# A nanobody against a Planctomycetia HEAT repeat protein

The target is a HEAT repeat domain-containing protein from Planctomycetia, possibly a single domain of a longer chain.

Target sequence: MHAEEKLALLLETVCDDCQEWRDVFGLKCLRLFDDVGPTAVRAVAELMASTAENAAKLHGSFLLAHSHQPEAARALTDILDVRQDDEVLEQIFEDSTDSPTMRTHAPFIARARDLSQRWSNSSLDDFLRSLGAAAG

Its site included a helical stretch from Glu4 to Cys15, another from Thr39 to Ser50, and the loop residues Asp17, Thr51, Ala52, Glu53 and Arg83. The binder was a 118-residue nanobody, numbered sequentially along its chain and not by an antibody scheme.

Starting design: QVQLVESGGGLVQAGGSLRLSCAASRSIGRFFRMGWYRQAPGKQRELVADIKLKGKTNYADSVKGRFTIARDNAKNTAYLQMNSLKPEDTAVYYCNALDVGYTVQNLWGQGTQVTVSS

In silico complex, binder last:
């Protein structure tokens, strides 16, 4: 499959609104995401920045938080600067709590701490608590 | 350099129709998603409609049933048919496309004015 075809398939999968997306597509989509590389990081980040579809944003959060690509952690951090529904923010912190990469990514942690001063949310609180338990 | 060229705006009476077009300046881009946002004075830019490469659509609630989006993949062109126009549809309409060809980027048109008079 050509690189352009892989990227299109990736984005179609990200936009699939299957109720059990993480179980059906999650790891397969993540493997494809990492196979495509930095271009996939940019494409998913650009999609999340411009789409009104929360499902795509929730699926993009999973990919960015769990990718081994260093660009993905930076992209997820930048998404916190864009206005997001609470649902999307909650998912980002839930995915990041399960991500050793995000729990050690200083720019993301700084944004999370700043947000906690003006937004009360259990997913954000859980993420911040996970930092103390894992290493501080 | 690929740019989006918008056309079809203008002044129309309430209840009337307009058809917007958005085409790439070159036929070489591959657009996963094309659509329109609109911005009225003093308001935030909001999604109107978009269409994915395989034809799946998404519409703002305020335009469902009145607006129809379509695309011609061979021409990298999208069309927005706007029927039953209301004064609250008055805005600058911006074409947007997610280019996933050579360079991954969101492209924006310069905007076209749609004015709906009472």
């Amino acid at each position: 499959m050509h690189a352009e075809e892989k990227l299109a398939l990736l984005l179609e999968t990200v936009c699939d609104d299957c109720q059990e997306w993480r179980d059906v597509f999650g790891l397969k989509c993540l493997r494809l995401f990492d196979d495509v590389g930095p271009t996939a990081v940019r494409a998913v980040a650009e999609l999340m920045a411009s789409t009104a579809e929360n499902a795509a944003k929730l699926h993009g959060s999973f990919l960015l938080a769990h990718s081994h690509q260093p660009e993905a952690a930076r992209a997820l951090t930048d998404i916190l600067d864009v206005r997001q529904d609470d649902e999307v923010l909650e998912q980002i912190f839930e995915d990041s709590t399960d991500s050793p990469t995000m729990r050690t990514h200083a720019p993301f942690i700084a944004r999370a701490r700043d947000l906690s001063q003006r937004w009360s949310n259990s997913s954000l609180d859980d993420f911040l608590r996970s930092l103390g338990a894992a290493a501080g | 350099q690929v740019q989006l060229v918008e056309s079809g705006g203008g002044l129309v009476q309430a209840g009337g129709s307009l058809r917007l077009s958005c085409a790439a300046s070159r036929s070489i881009g591959r657009f996963f998603r094309m659509g329109w946002y609109r911005q009225a004075p003093g308001k935030q830019r909001e999604l109107v409609a978009d269409i994915k490469l395989k034809g799946k659509t998404n519409y703002a609630d305020s335009v469902k049933g009145r607006f129809t989006i379509a695309r011609d993949n061979a021409k990298n062109t999208a069309y927005l048919q706007m029927n039953s126009l209301k004064p609250e549809d008055t805005a600058v309409y911006y074409c947007n496309a997610l280019d996933v060809g050579y360079t991954v980027q969101n492209l924006w048109g310069q905007g076209t004015q749609v004015t709906v008079s009472s």

All structures and binding outcomes here were computed, and none was measured. Each round was compared with the working design, the best one up to that point.

## CDR2 and CDR3 across the site

Round 1 made K52R+V100I. In CDR2, Lys52 had formed a salt bridge with target Glu53, while Val100 in CDR3 had rested against target Leu7. Predicted affinity increased, and both changes entered the working design.

Arg52 now paired with target Glu12 and lay against Cys15, and Ile100 covered Ala8 as well as Leu7. Nearby, binder Lys54 lost its salt bridge to Glu12, and Lys56 switched from target Asp17 to Glu53. Arginine's reach and isoleucine's extra carbon may each have helped, but neither was tested alone.

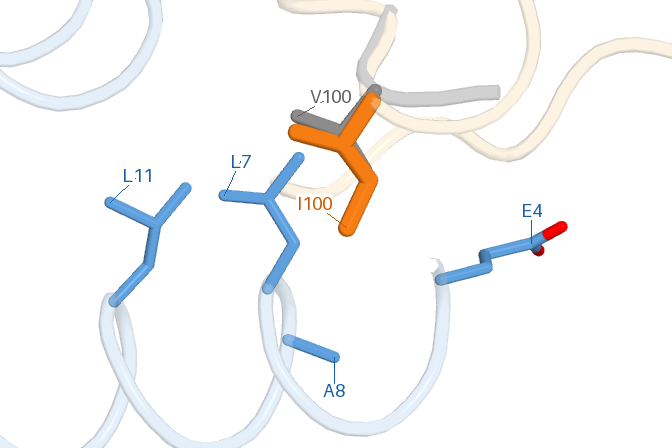
V100I beside target Glu4, Leu7, Ala8 and Leu11, with the old side chain gray, the new one orange and target residues blue. The close-ups each come from a single predicted structure, whose polar contacts are dashed; some don't hold up in repeat predictions, and the text doesn't count them.

Round 2 tried N106R in CDR3, where Asn106 had hydrogen-bonded to target Ser50 and to both the side chain and backbone of Glu46. The variant scored far below the working design and could not be placed reliably on the target. Although arginine complements glutamate in charge, it was probably too long to reproduce the close bonds of a small amide.

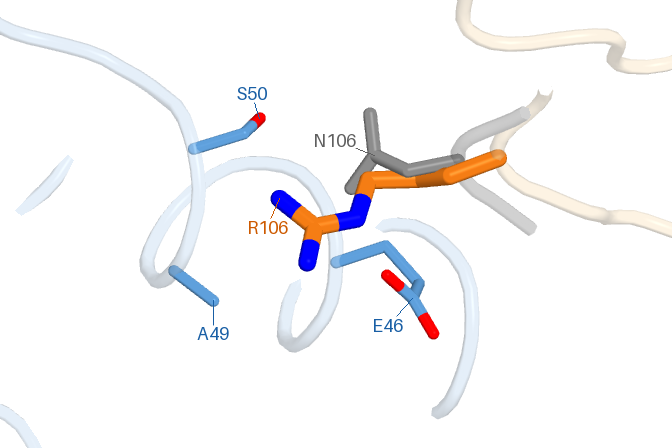
N106R with target Glu46, Ala49 and Ser50.

In round 3, D50E lengthened a CDR2 side chain that had no consistent contact with the target. This design came out ahead in the prediction, so Glu50 was carried forward with Arg52 and Ile100.

Glu50 touched and hydrogen-bonded to target Thr51 and also bonded to the backbone of Ala52. Binder Arg33 settled against Thr51 and Tyr37 against target Ser50, though Asn58 lost a hydrogen bond to Glu53. The added methylene apparently brought the carboxylate within reach of the loop, outweighing the like charge of target Glu53 close by.

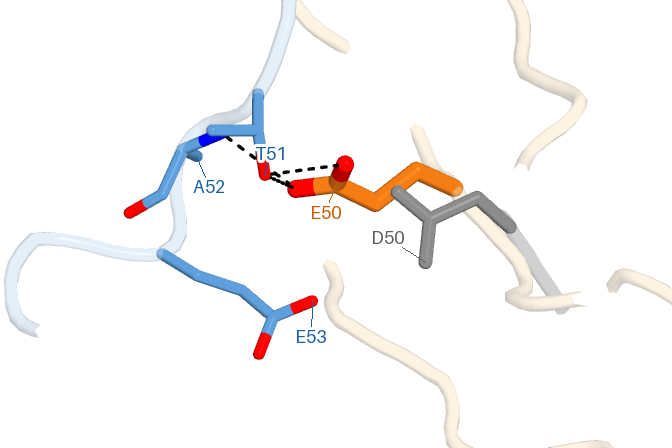
D50E next to target Thr51, Ala52 and Glu53.

## CDR3 along the Thr39 to Ser50 helix

Round 4 combined V104L+N106R. Val104 had nestled among target Leu7, Thr39, Arg42 and Ala43, with a backbone hydrogen bond to Arg42, and Asn106 had held Glu46 and Ser50. Predicted affinity decreased sharply, and no dependable binding arrangement emerged. N106R had been enough to do this before, so the round said little about leucine at 104.

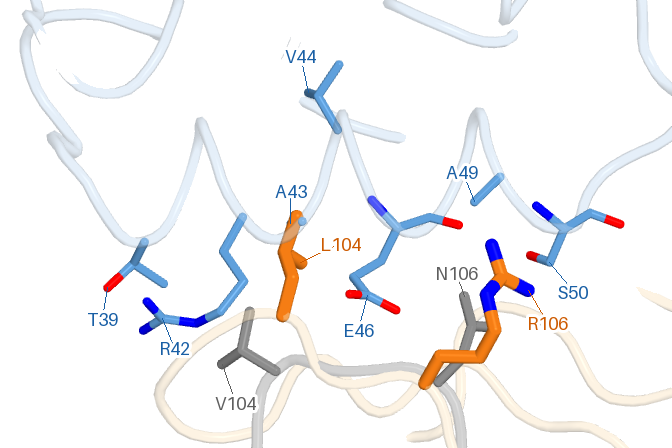
V104L+N106R laid onto the earlier design's pose, with target Thr39, Arg42, Ala43, Val44, Glu46, Ala49 and Ser50.

N106G, in round 5, removed the binder's amide facing target Glu46 and Ser50. It finished far behind in the prediction, with its position on the target uncertain. Since both a longer side chain and the absence of one were costly, asparagine's particular hydrogen-bond geometry seemed to matter. Glycine may also have loosened the backbone.

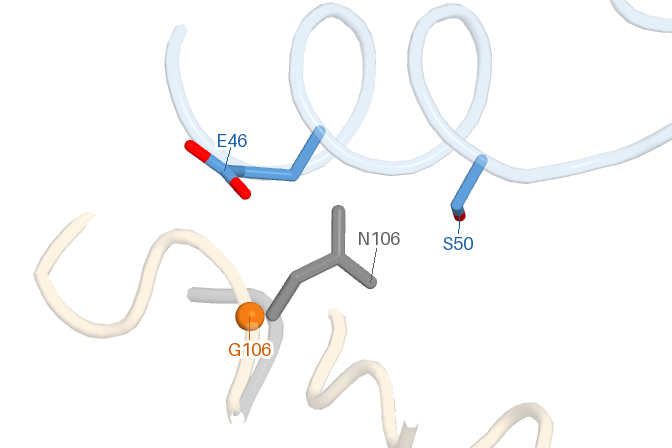
N106G laid onto the earlier design's pose, near target Glu46 and Ser50.

## The Glu4 to Cys15 helix and the region around target Ser50

Round 6 introduced K54F in CDR2, where Lys54 had lain against target Glu12. The variant scored far below the working design. Phe54 still touched Glu12, but binder Arg33 and Tyr37 lost contacts with target Thr51 and Ser50, and Glu50 lost its hydrogen bond to Thr51. A flexible cation probably suited this acidic surface even without a steady salt bridge, whereas a rigid ring may have shifted the binder.

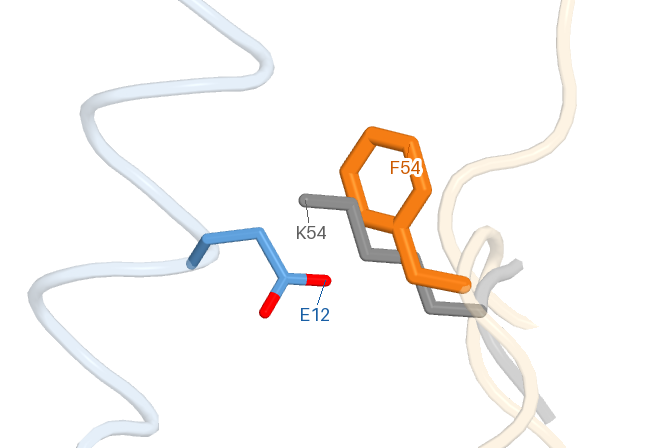
K54F beside target Glu12.

Round 7 paired R33F+I100F. Arg33, in CDR1, had hydrogen-bonded to the side chain and backbone of target Ser50 and touched Thr51, while Ile100 had covered Leu7 and Ala8. Predicted affinity fell steeply, and the model gave no trustworthy placement. Phenylalanine could not supply arginine's hydrogen bonds and might have crowded the helix at position 100, but the two effects could not be separated.

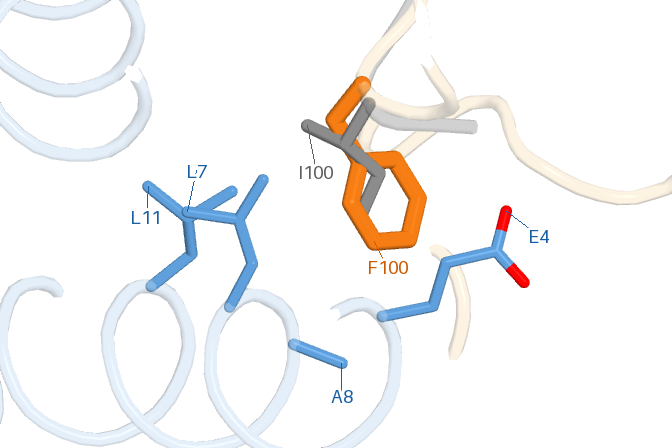
I100F with target Glu4, Leu7, Ala8 and Leu11.

Round 8 made R30Y+E50S. Arg30 in CDR1 had formed a salt bridge with target Glu4, and Glu50 had bonded to Thr51 and Ala52. The prediction was about level, and the working design stayed as it was.

Tyr30 lay against Glu4 without the charge pairing, and binder Ser50 made no lasting contact. Binder Tyr37, Lys56 and Val104 each lost a contact too. These losses did not explain the even result. Tyrosine may have offset a cost from serine, or both may have been tolerated.

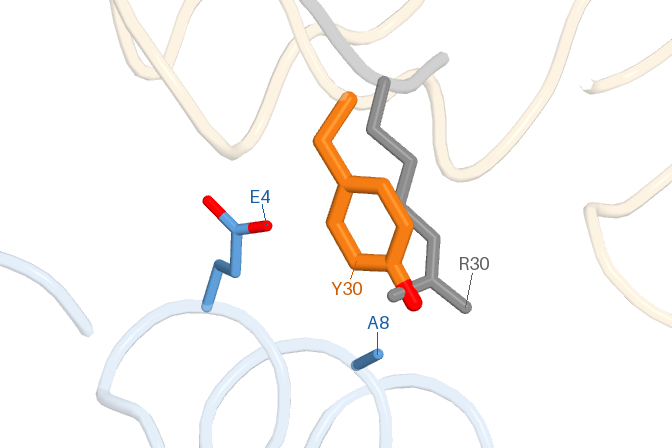
R30Y near target Glu4 and Ala8.

In round 9, K54G+N106G removed the side chain against target Glu12 and the one bonded to Glu46 and Ser50. The pair came out far behind in the prediction, without a credible bound arrangement. N106G alone had done the same, leaving the effect of glycine at 54 unknown.

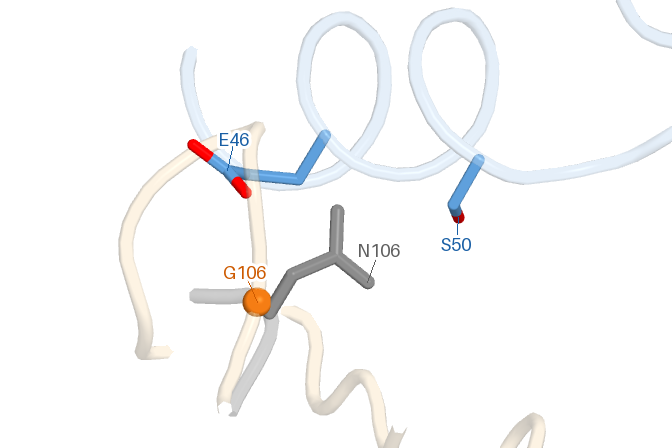
N106G laid onto the earlier design's pose, with target Glu46 and Ser50.

Round 10 tested R33Y+N58W. Arg33 had engaged target Ser50 and Thr51, while Asn58 in CDR2 had only grazed Ala52 and Glu53. Predicted affinity decreased. Tyr33 leaned on target Leu47 and Trp58 on Ala52, while binder Tyr37 and Glu50 lost their close fit against Ser50 and Thr51, respectively. The new ring contacts seemingly did not repay the lost arginine hydrogen bonds, though either change could have contributed.

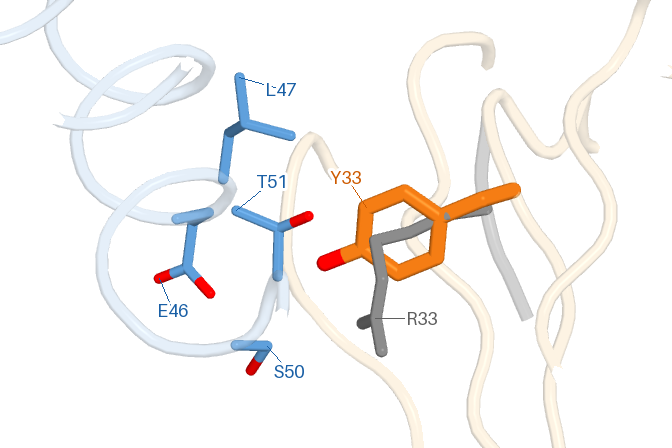
R33Y among target Glu46, Leu47, Ser50 and Thr51.

Round 11 shortened side chains with E50G+V104A. Glu50 had held the target's Thr51 and Ala52, and Val104 had spanned both helices, touching Leu7, Thr39, Arg42 and Ala43. The variant scored far below the working design.

Gly50 made no steady contact, binder Arg33 left Thr51, and Ala104 kept only Arg42 and Ala43. Binder Thr103 and Gln105 gained contacts with Arg42, but these apparently could not make up for a thinner interface in two places.

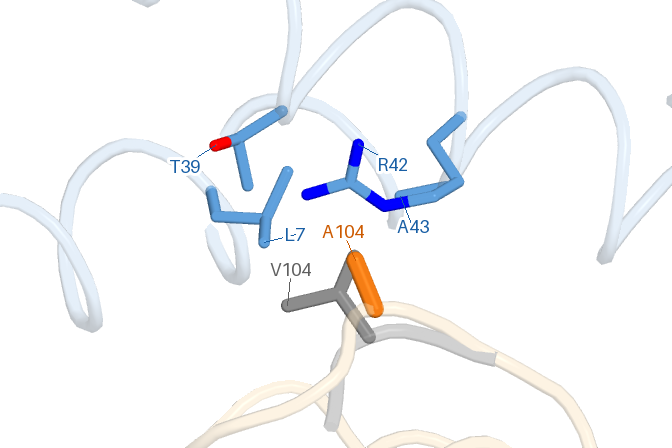
V104A with target Leu7, Thr39, Arg42 and Ala43.

Round 12 returned to the binder's lysine against target Glu12 with K54Y. Predicted affinity dropped by a large margin. Tyr54 kept touching Glu12, but binder Arg33 and Glu50 drew back from Thr51, and Glu50 lost its bond to the Ala52 backbone. As with phenylalanine, replacing the charge with a ring seemed to disturb the loop contacts, and the hydroxyl offered no rescue.

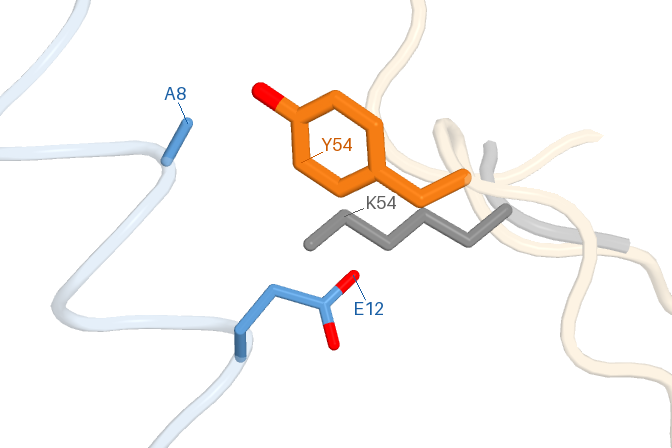
K54Y beside target Ala8 and Glu12.

## CDR1 and the neighbouring CDR2 residues

Round 13 made F32G+K56R. Phe32 in CDR1 had sat against target Leu11, Glu12, Cys15 and Leu47, and Lys56 in CDR2 had formed salt bridges with Asp17 and Glu53. The design came out far behind in the prediction. It bound in a different modelled orientation, in which neither new residue held a steady contact. Losing a ring that linked both helices was the likelier cause, although K56R was never isolated.

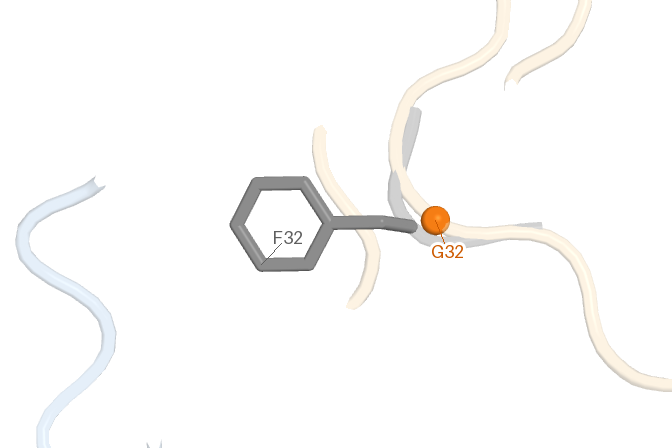
F32G, with the old binder laid onto the new pose and no target residue close enough to be drawn.

In round 14, F32E replaced the same ring, which had faced target Leu11, Glu12, Cys15 and Leu47, with a carboxylate. It scored far below the working design and found no convincing position on the target. Glutamate would have put a charge against nonpolar side chains and near Glu12, supporting the view that this spot needed hydrophobic bulk.

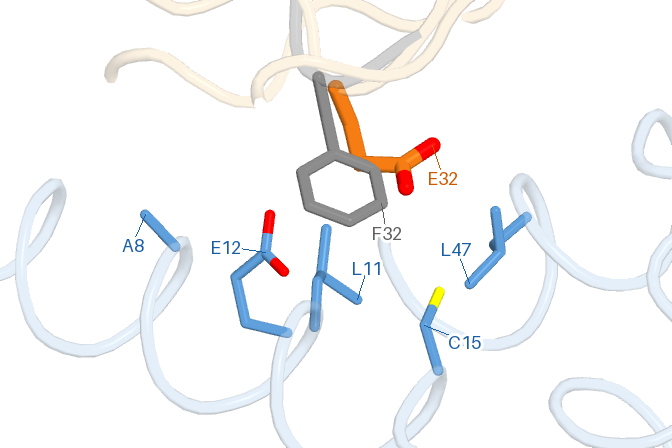
F32E laid onto the earlier design's pose, with target Ala8, Leu11, Glu12, Cys15 and Leu47.

Round 15 reversed a charge with R33E, at the binder residue that had bonded to target Ser50 and touched Thr51. Predicted affinity decreased greatly. Glu33 only brushed target Leu47, Ser50 and Thr51, and binder Arg52 lost its salt bridge to Glu12. Like the aromatic replacements, glutamate probably lacked arginine's combination of reach and hydrogen-bond donors, and it also added negative charge to an acidic neighbourhood.

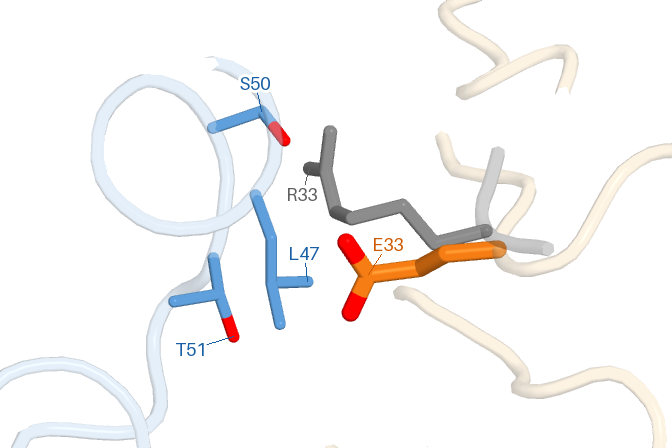
R33E near target Leu47, Ser50 and Thr51.

Round 16 tested E50G alone, removing the binder side chain that had bonded to target Thr51 and Ala52. The variant came out behind in the prediction. Gly50 had no stable contact, and binder Arg33 lost its hold on Thr51 and on the side chain of target Ser50.

Glu50 therefore seemed to help both directly and by positioning Arg33, although the level result with R30Y+E50S suggested it was not indispensable. The loss was smaller than with E50G+V104A, implying that trimming Val104 had carried its own cost.

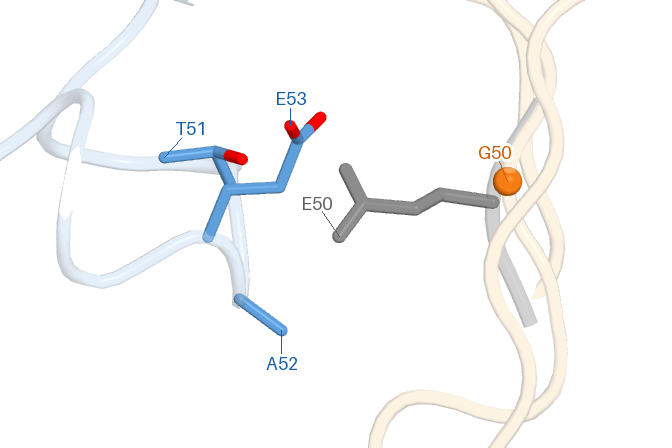
E50G with target Thr51, Ala52 and Glu53.

## What this target wants from a binder

The best design overall was the one from round 3, carrying D50E+K52R+V100I. It scored far above the starting design, and its predicted interface was of moderate confidence.

Final design: QVQLVESGGGLVQAGGSLRLSCAASRSIGRFFRMGWYRQAPGKQRELVAEIRLKGKTNYADSVKGRFTIARDNAKNTAYLQMNSLKPEDTAVYYCNALDIGYTVQNLWGQGTQVTVSS

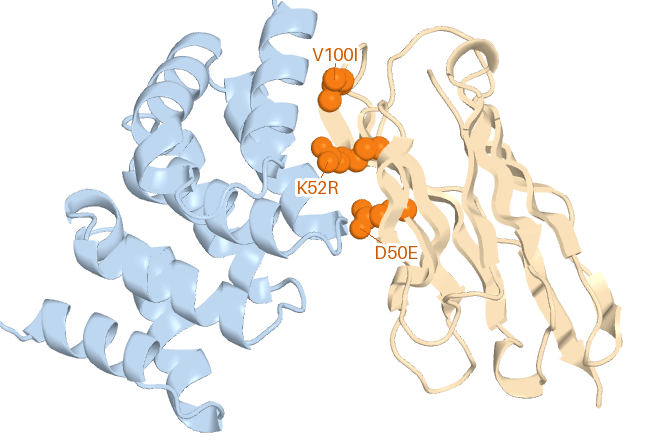
The whole final complex, with the target pale blue, the binder pale orange and side chains that differ from the start as orange spheres.

The predictions favored a hydrophobic centre, with binder Phe32 against target Leu11, Cys15 and Leu47, and the branched Val104 across both helices. Beside it they favored well-placed polar groups: Asn106 for target Glu46 and Ser50, Arg33 for Ser50 and Thr51, and Glu50 for the Thr51 and Ala52 loop.

Toward the target's acidic Glu12, Asp17 and Glu53, the preferred design presented Arg52, Lys54 and Lys56, with the clearest evidence for keeping Lys54. Arg52 and Ile100, the latter over target Leu7 and Ala8, were supported only as a pair. Binder position 30 appeared more open to change, though it too was varied only in combination.

The predictions argued against acids at binder positions 32 and 33, aromatic rings at 54, arginine or glycine at 106, and glycine at 50. Rings at 33 or 100, glycine at 32 and alanine at 104 also looked unfavorable, on the weaker evidence of paired changes.